Q: The target is a bacterial pyridoxamine 5'-phosphate oxidase family protein.

Target sequence: MPAAVESPRRRALAYLAAHRVLTLATSGPLGVWAAAVFYVNDGFDLYFLSASHTRHAQNVAASPRVAATIQEDYADWPEIQGIQCEGTAELLTGAARTHAMAIYRAKYPFLREAPPVIATALEKVGWYRLRPDRLYFVDNSRGFGHRDEINLDTFGEST

Starting minibinder sequence: SDDETLDEVIERMKREVAEILDSPDRKSPESRKTLRQLLMGLFMPLWAPPEDPEVAELVRRFKQ

Backbone model:
């Protein structure tokens, strides 16, 4: 078992699991928009919540094709890591909505101890899924300019 | 509560923050924890519009 080597796919999943904020790029009648949202991943699917009247939520309803990036504010080139992706965002209903709520609450334990009015708000907001169809992992810790396109088809086939 | 809109829930959250800030217990560790949770809920991803002066004032009072 190679203890020291992980595939780019596993490193990308570990990076997603270790981070909490994505910047969502959307487009709509007023042009392009970028907004930071808290997310949780399930595999490469990215779940977030929003009120329906935010600009990014309105843009998603009008044009579901989106992009996203996840990174930290790195101080030096060798430290740079990040996710770049594009795909489809959609407002969730039914079982998919229930799933998103459950995994989001599991990642953010303060929601379990929050005042009851917070729980009420979570029942009334929109829940969204970004499903990437192209995703890149940048990882300069593995070499200068190291970037991998992650093969999302292999993941889908194995399930 | 089923009849409440999200906007009505947000107004209730604002009232709960103000009530704690008006109380003699506002600086206790328990009150500070509850205030942080409610204020994070009011900012829960961009749900408090940038132009909501009531939220801005509650944040200012919390920081004092």
């Amino acid at each position: 078992m190679p203890a020291a080597v992980e595939s780019p796919r596993r490193r990308a999943l570990a990076y997603l699991a270790a981070h909490r904020v994505l910047t969502l790029a959307t487009s709509g009648p007023l042009g392009v928009w970028a907004a930071a949202v808290f997310y949780v991943n399930d595999g490469f699917d990215l779940y977030f919540l929003s009120a329906s009247h935010t600009r990014h939520a309105q843009n998603v309803a009008a044009s579901p094709r989106v992009a996203a990036t996840i990174q930290e504010d790195y101080a030096d080139w060798p430290e740079i890591q990040g996710i770049q992706c594009e795909g489809t965002a959609e407002l969730l209903t039914g079982a998919a909505r229930t799933h998103a709520m459950a995994i989001y609450r599991a990642k953010y334990p303060f929601l379990r101890e929050a005042p009851p009015v917070i729980a009420t708000a979570l029942e009334k907001v929109g829940w969204y899924r970004l499903r990437p169809d192209r995703l890149y992992f940048v990882d300069n810790s593995r070499g200068f300019g190291h970037r991998d396109e992650i093969n999302l088809d292999t993941f889908g086939e194995s399930t | 509560s089923d009849d409440e809109t999200l906007d009505e829930v947000i107004e209730r959250m604002k009232r709960e923050v103000a009530e704690i800030l008006d109380s003699p217990d506002r600086k206790s560790p328990e009150s500070r924890k509850t205030l942080r949770q409610l204020l994070m809920g009011l900012f829960m991803p961009l749900w408090a519009p940038p132009e909501d002066p009531e939220v801005a004032e509650l944040v200012r009072r919390f920081k004092q």

A: All structures and binding effects here are computed predictions, not measurements.

Q: In the first trial, does the binder gain or lose affinity with valine in place of Gln37?

A: Neither; predicted affinity is about the same. Glutamine touches the target's Pro115, and valine adds Phe110, Ala114 and Ile118 without evident benefit. The starting design remains the baseline, which changes only when a trial improves on it.

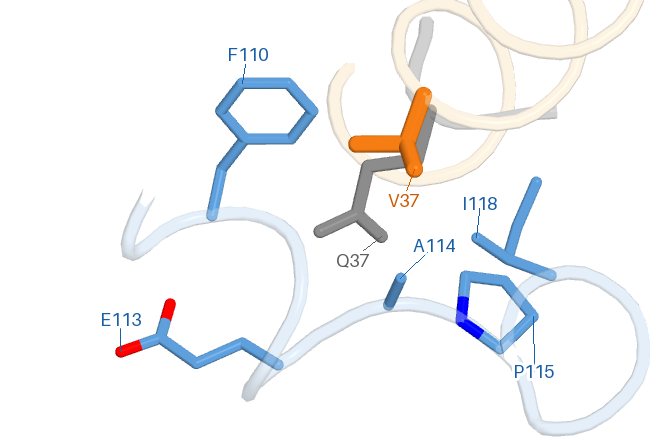
Valine (orange) in place of Gln37 (gray), with target Phe110, Ala114, Pro115 and Ile118 (blue). Here and below, any dashes link polar atoms that lie close in one sampled model; the description keeps to bonds found in a majority of the models.

Q: With alanine in place of Val9, does the binder become less sticky?

A: Yes, it is predicted to be less sticky. Val9, in the first helix, rests against target Thr120, Ala121 and Lys124. Alanine may be too short to do so, though its placement is uncertain.

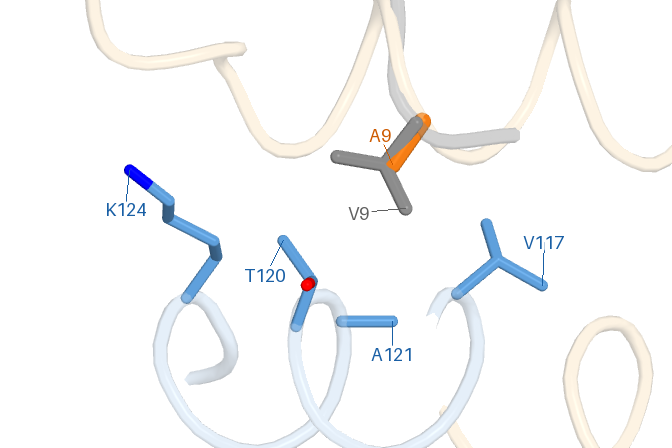
Alanine in place of Val9, with target Thr120, Ala121 and Lys124.

Q: Is the variant with tryptophan in place of Leu6 a stronger binder than the baseline?

A: No, it is modelled as equivalent. From the first helix, both side chains meet target Ala51, Ala121, Lys124 and Val125, so the extra bulk seems merely tolerated.

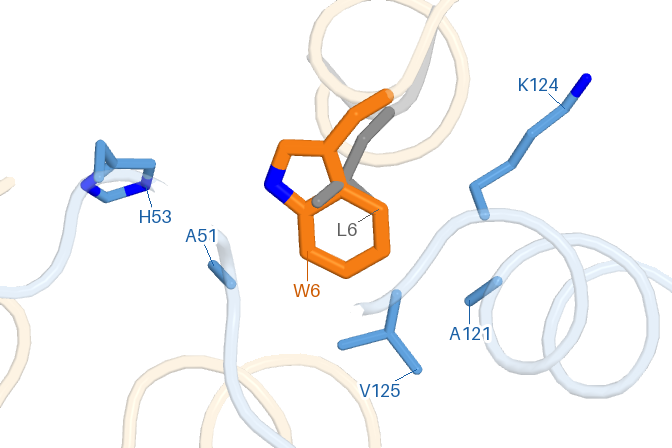
Tryptophan in place of Leu6, with target Ala51, Ala121, Lys124 and Val125.

Q: How does serine in place of Leu6 rate?

A: Harmful to predicted binding, most likely. The variant cannot be placed reliably, but serine probably lacks the reach to cover leucine's patch.

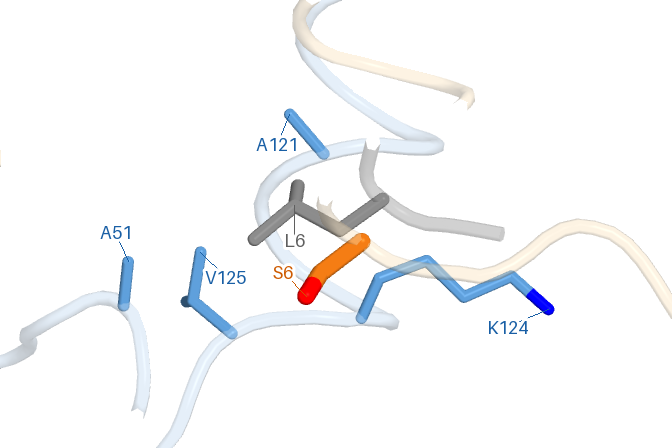
Serine in place of Leu6, with target Ala51, Ala121, Lys124 and Val125.

Q: Do isoleucine in place of Pro45 and tyrosine in place of Leu46 bring stronger binding?

A: Yes, stronger binding is predicted, and both join the baseline. In the second helix, Pro45 touches target Leu49, whereas Ile45 meets Ala51 and Val125 and forms a backbone hydrogen bond with Ala51. Unlike proline, isoleucine has a backbone NH to offer. Leu46 only grazes the target, while Tyr46 lies against Ala51, and the binder's Met40 and Phe43 now reach target Phe38. Neither substitution can take sole credit.

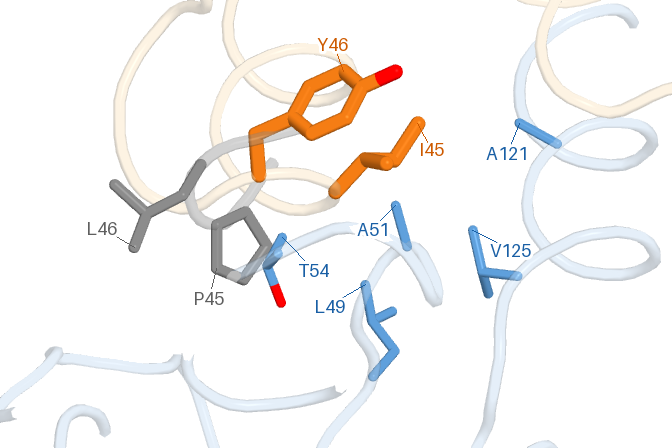
Isoleucine in place of Pro45 and tyrosine in place of Leu46, the old binder overlaid on the new pose, with target Leu49, Ala51 and Val125.

Q: Does isoleucine in place of Trp47 gain or lose affinity?

A: It loses predicted affinity. This loop tryptophan covers target Val21, Ala36 and Phe38, while isoleucine meets Ala36 and Val37. It may sacrifice aromatic packing while its branched side chain restricts the loop.

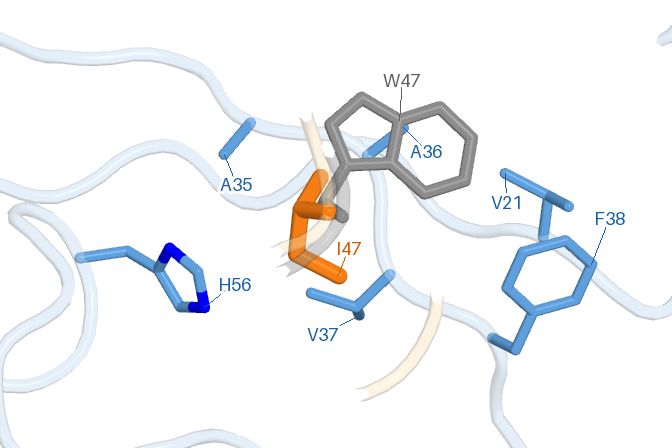
Isoleucine in place of Trp47, with target Val21, Ala36, Val37 and Phe38.

Q: Does glutamate in place of Leu6 make the binder less sticky?

A: No, it is predicted to be stickier, and Glu6 is carried forward. It keeps leucine's contacts with target Ala51, Lys124 and Val125 and hydrogen-bonds to Ser52's side chain and backbone. Glutamate plausibly combines the reach serine lacks with acceptors that leucine and tryptophan lack.

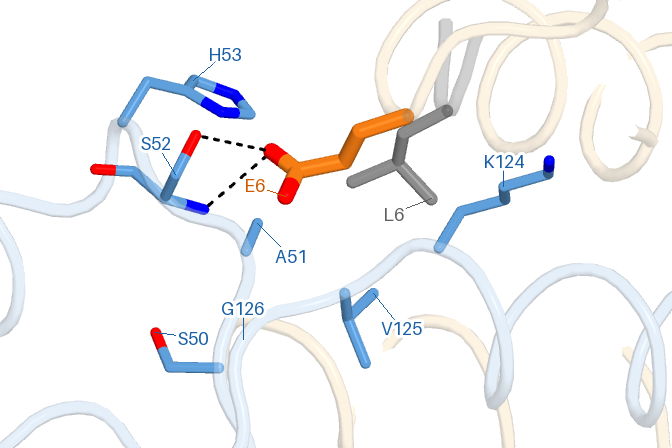
Glutamate in place of Leu6, with target Ala51, Ser52, Lys124 and Val125.

Q: Does glycine in place of Trp47 make a stronger binder than the baseline?

A: Yes, far stronger in the prediction, and Gly47 is kept. It gives up target Phe38 and only brushes Ala36, but binder Gln37 gains target Phe110 and Ala114, and binder Met44 gains Leu49. Since isoleucine fares worse than tryptophan, smaller is not simply better. Glycine's flexibility may let the second helix settle against the target.

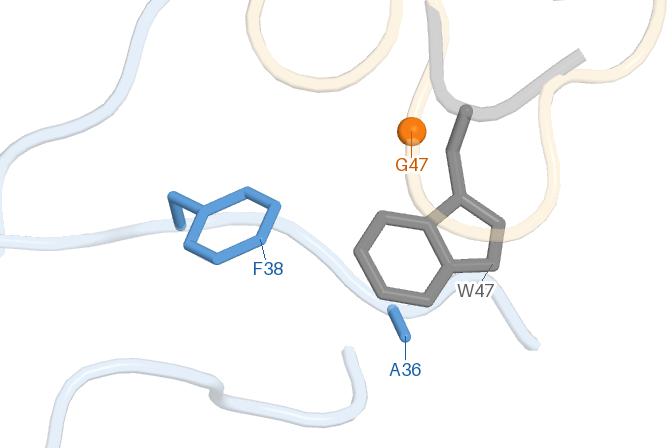
Glycine in place of Trp47, with target Ala36 and Phe38.

Q: Rate methionine in place of Tyr46 together with asparagine in place of Ala48.

A: Most likely neutral for predicted binding, so neither is kept. Tyr46 now rests on target His53, which methionine only skims. Asn48 preserves alanine's backbone hydrogen bond with target Ala36 and its contact with Phe38. Binder Lys33 gains a salt bridge to target Glu113, while binder Met44 loses Leu49.

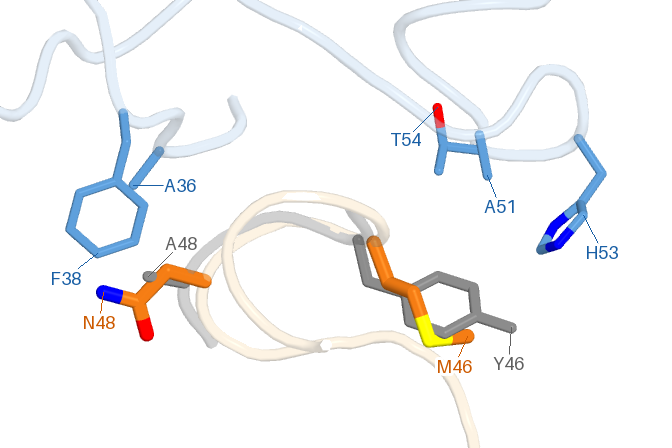
Methionine in place of Tyr46 and asparagine in place of Ala48, with target Ala36, Phe38 and His53.

Q: Does alanine in place of the binder's Glu51 strengthen binding?

A: No; computed binding about matches the baseline. The loop glutamate lies against target Trp33 and alanine has no lasting contact, so that interaction appears dispensable.

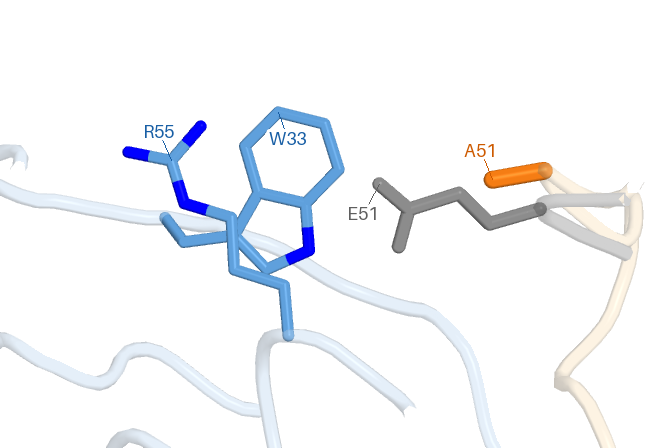
Alanine in place of Glu51, with target Trp33 and Arg55.

Q: Is affinity gained or lost with tyrosine in place of Glu6?

A: Predicted affinity falls sharply. Tyrosine touches target Ala51, Lys124 and Val125 but loses the hydrogen bonds to Ser52, a likely cause of the drop. Binder Glu51 also leaves target Trp33.

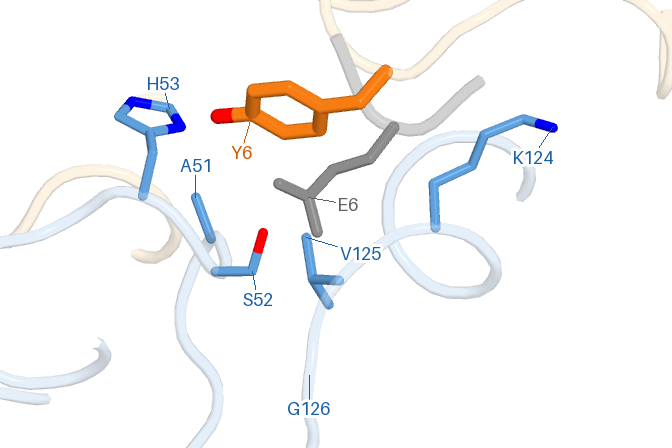
Tyrosine in place of Glu6, with target Ala51, Ser52, Lys124 and Val125.

Q: With tyrosine in place of Met44 and methionine in place of Ile45, is the binder less sticky?

A: Yes, it is predicted to be far less sticky. Met44 nestles among target Phe38, Leu49, Tyr104, Tyr108 and Phe110, of which tyrosine retains only Phe38. Met45 keeps the backbone bond to target Ala51, but its packing shifts from Leu49 and Ala51 to Ala121 and Leu122. Binder Gln37 and Met40 lose contacts too. A rigid ring may fit this pocket poorly, though the trial does not separate the substitutions.

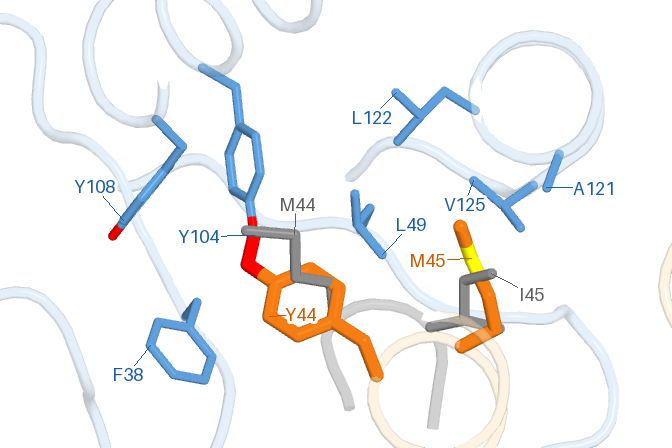
Tyrosine in place of Met44 and methionine in place of Ile45, with target Phe38, Leu49, Tyr104, Tyr108 and Val125.

Q: Do tryptophan in place of Asp7 and methionine in place of Val9 make a stronger binder?

A: No, it is modelled as weaker. Trp7 leans on target His53, which aspartate hardly reaches, while Met9 keeps target Thr120 and Ala121 but loses Lys124. Binder Met13 and Ile45 gain packing, so the contacts do not readily explain the decline.

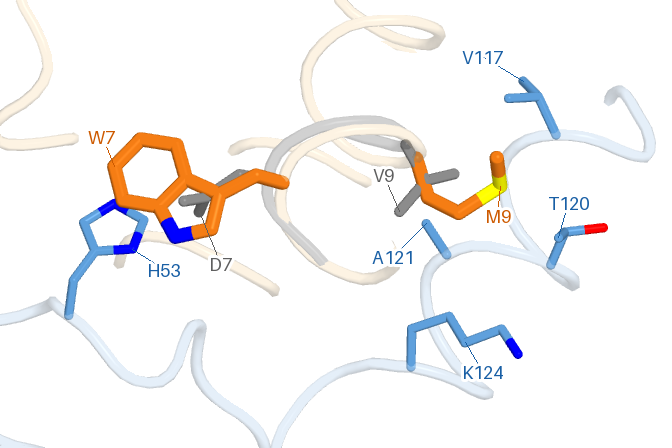
Tryptophan in place of Asp7 and methionine in place of Val9, with target His53, Thr120, Ala121 and Lys124.

Q: Rate phenylalanine in place of Glu6 together with glutamine in place of Tyr46.

A: Very harmful to predicted binding, most likely. Phenylalanine cannot make glutamate's hydrogen bonds to target Ser52, and Gln46 gives up the packing on His53. Binder Asp2 loses a backbone hydrogen bond to target Lys124, and binder Met44 and Ile45 lose some packing. This echoes tyrosine at position 6, though Gln46 may contribute.

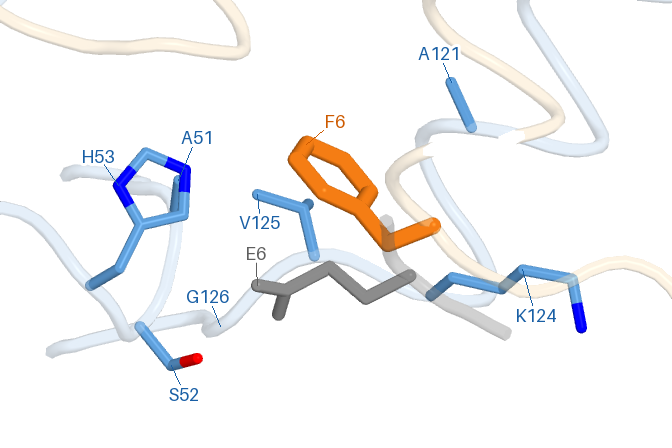
Phenylalanine in place of Glu6, with target Ala51, Ser52, Lys124 and Val125.

Q: Does aspartate in place of Glu16 bring stronger binding?

A: No; predicted binding stays about level with the baseline. The shorter side chain nearly loses touch with target Val117, suggesting that this first-helix contact matters little.

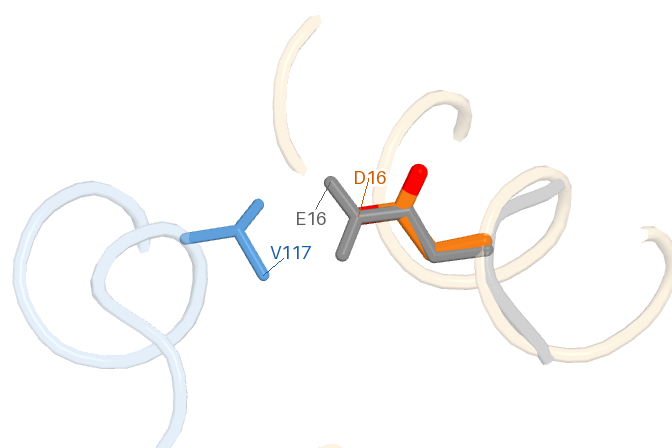
Aspartate in place of Glu16, with target Val117.

Q: Does the binder gain or lose affinity with arginine in place of Ile10 and proline in place of Glu51?

A: It loses computed affinity. Ile10 grazes target Ala51 and Glu51 meets target Trp33, but neither replacement holds a contact. Binder Glu6, Val9 and Gln37 lose some packing, while Phe43 and Ile45 gain some. Since alanine is tolerated at position 51, the cause may be indirect, such as arginine disturbing the helices or proline constraining the loop.

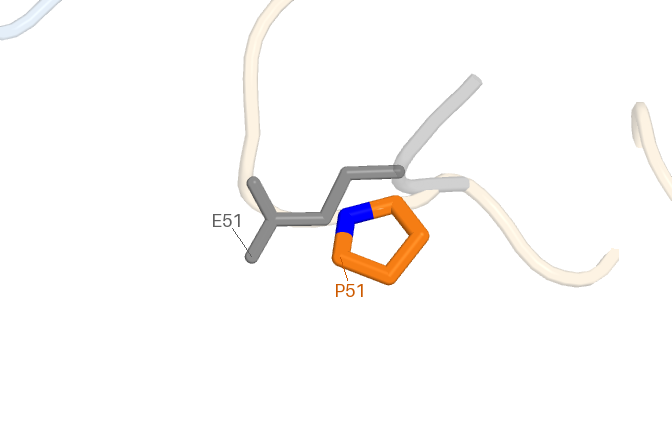
Proline in place of Glu51, the old binder overlaid on the new pose, with no target residue near enough to draw.

Q: Is the binder stronger with lysine in place of Ala48?

A: No, it is predicted to be equivalent, so alanine stays. The backbone hydrogen bond with target Ala36 and the contact with Phe38 persist, as with asparagine, suggesting that the main chain matters most here.

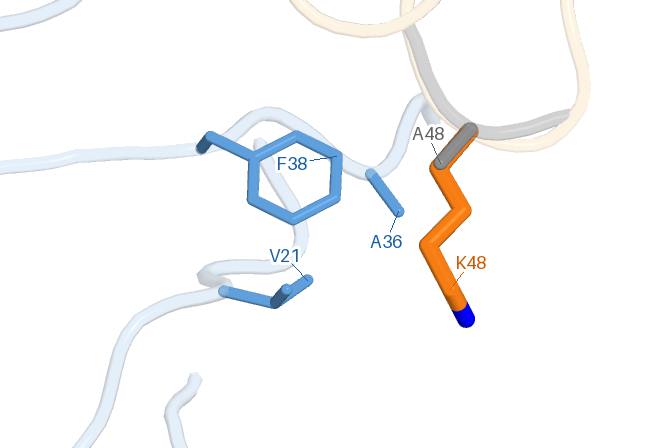
Lysine in place of Ala48, with target Val21, Ala36 and Phe38.

Q: Which design ranks best overall?

A: The one carrying Glu6, Ile45, Tyr46 and Gly47. It is predicted to bind far better than the start, with a confidently modelled interface.

Final sequence: SDDETEDEVIERMKREVAEILDSPDRKSPESRKTLRQLLMGLFMIYGAPPEDPEVAELVRRFKQ

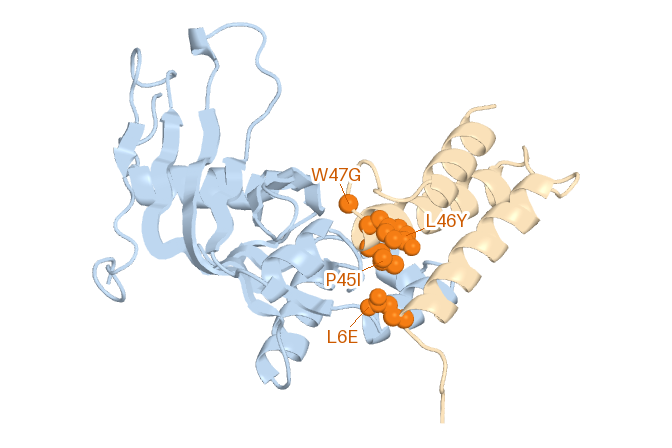
The final complex, with the target pale blue, the binder pale orange and side chains that differ from the start as orange spheres.

Q: What does this target want from a binder?

A: On the binder's first helix, the predictions favor glutamate at position 6, hydrogen-bonding to target Ser52, and a compact hydrophobic valine at 9 against target Thr120, Ala121 and Lys124.

On the second helix, they favor flexible Met44 in the target's largely aromatic pocket, Ile45 against target Leu49, Ala51 and Val125, and Tyr46 against target His53, although the evidence for these comes from paired substitutions. In the following loop, they favor glycine at 47, while position 48 keeps its backbone bond to target Ala36 with varied side chains.

They argue against serine or alanine shortening positions 6 and 9 respectively, an aromatic ring replacing Glu6, isoleucine at 47 and, less certainly, tyrosine at 44. Extra contacts alone do not ensure better predicted binding, and removing a large side chain can help, apparently when it lets the rest of the interface fit.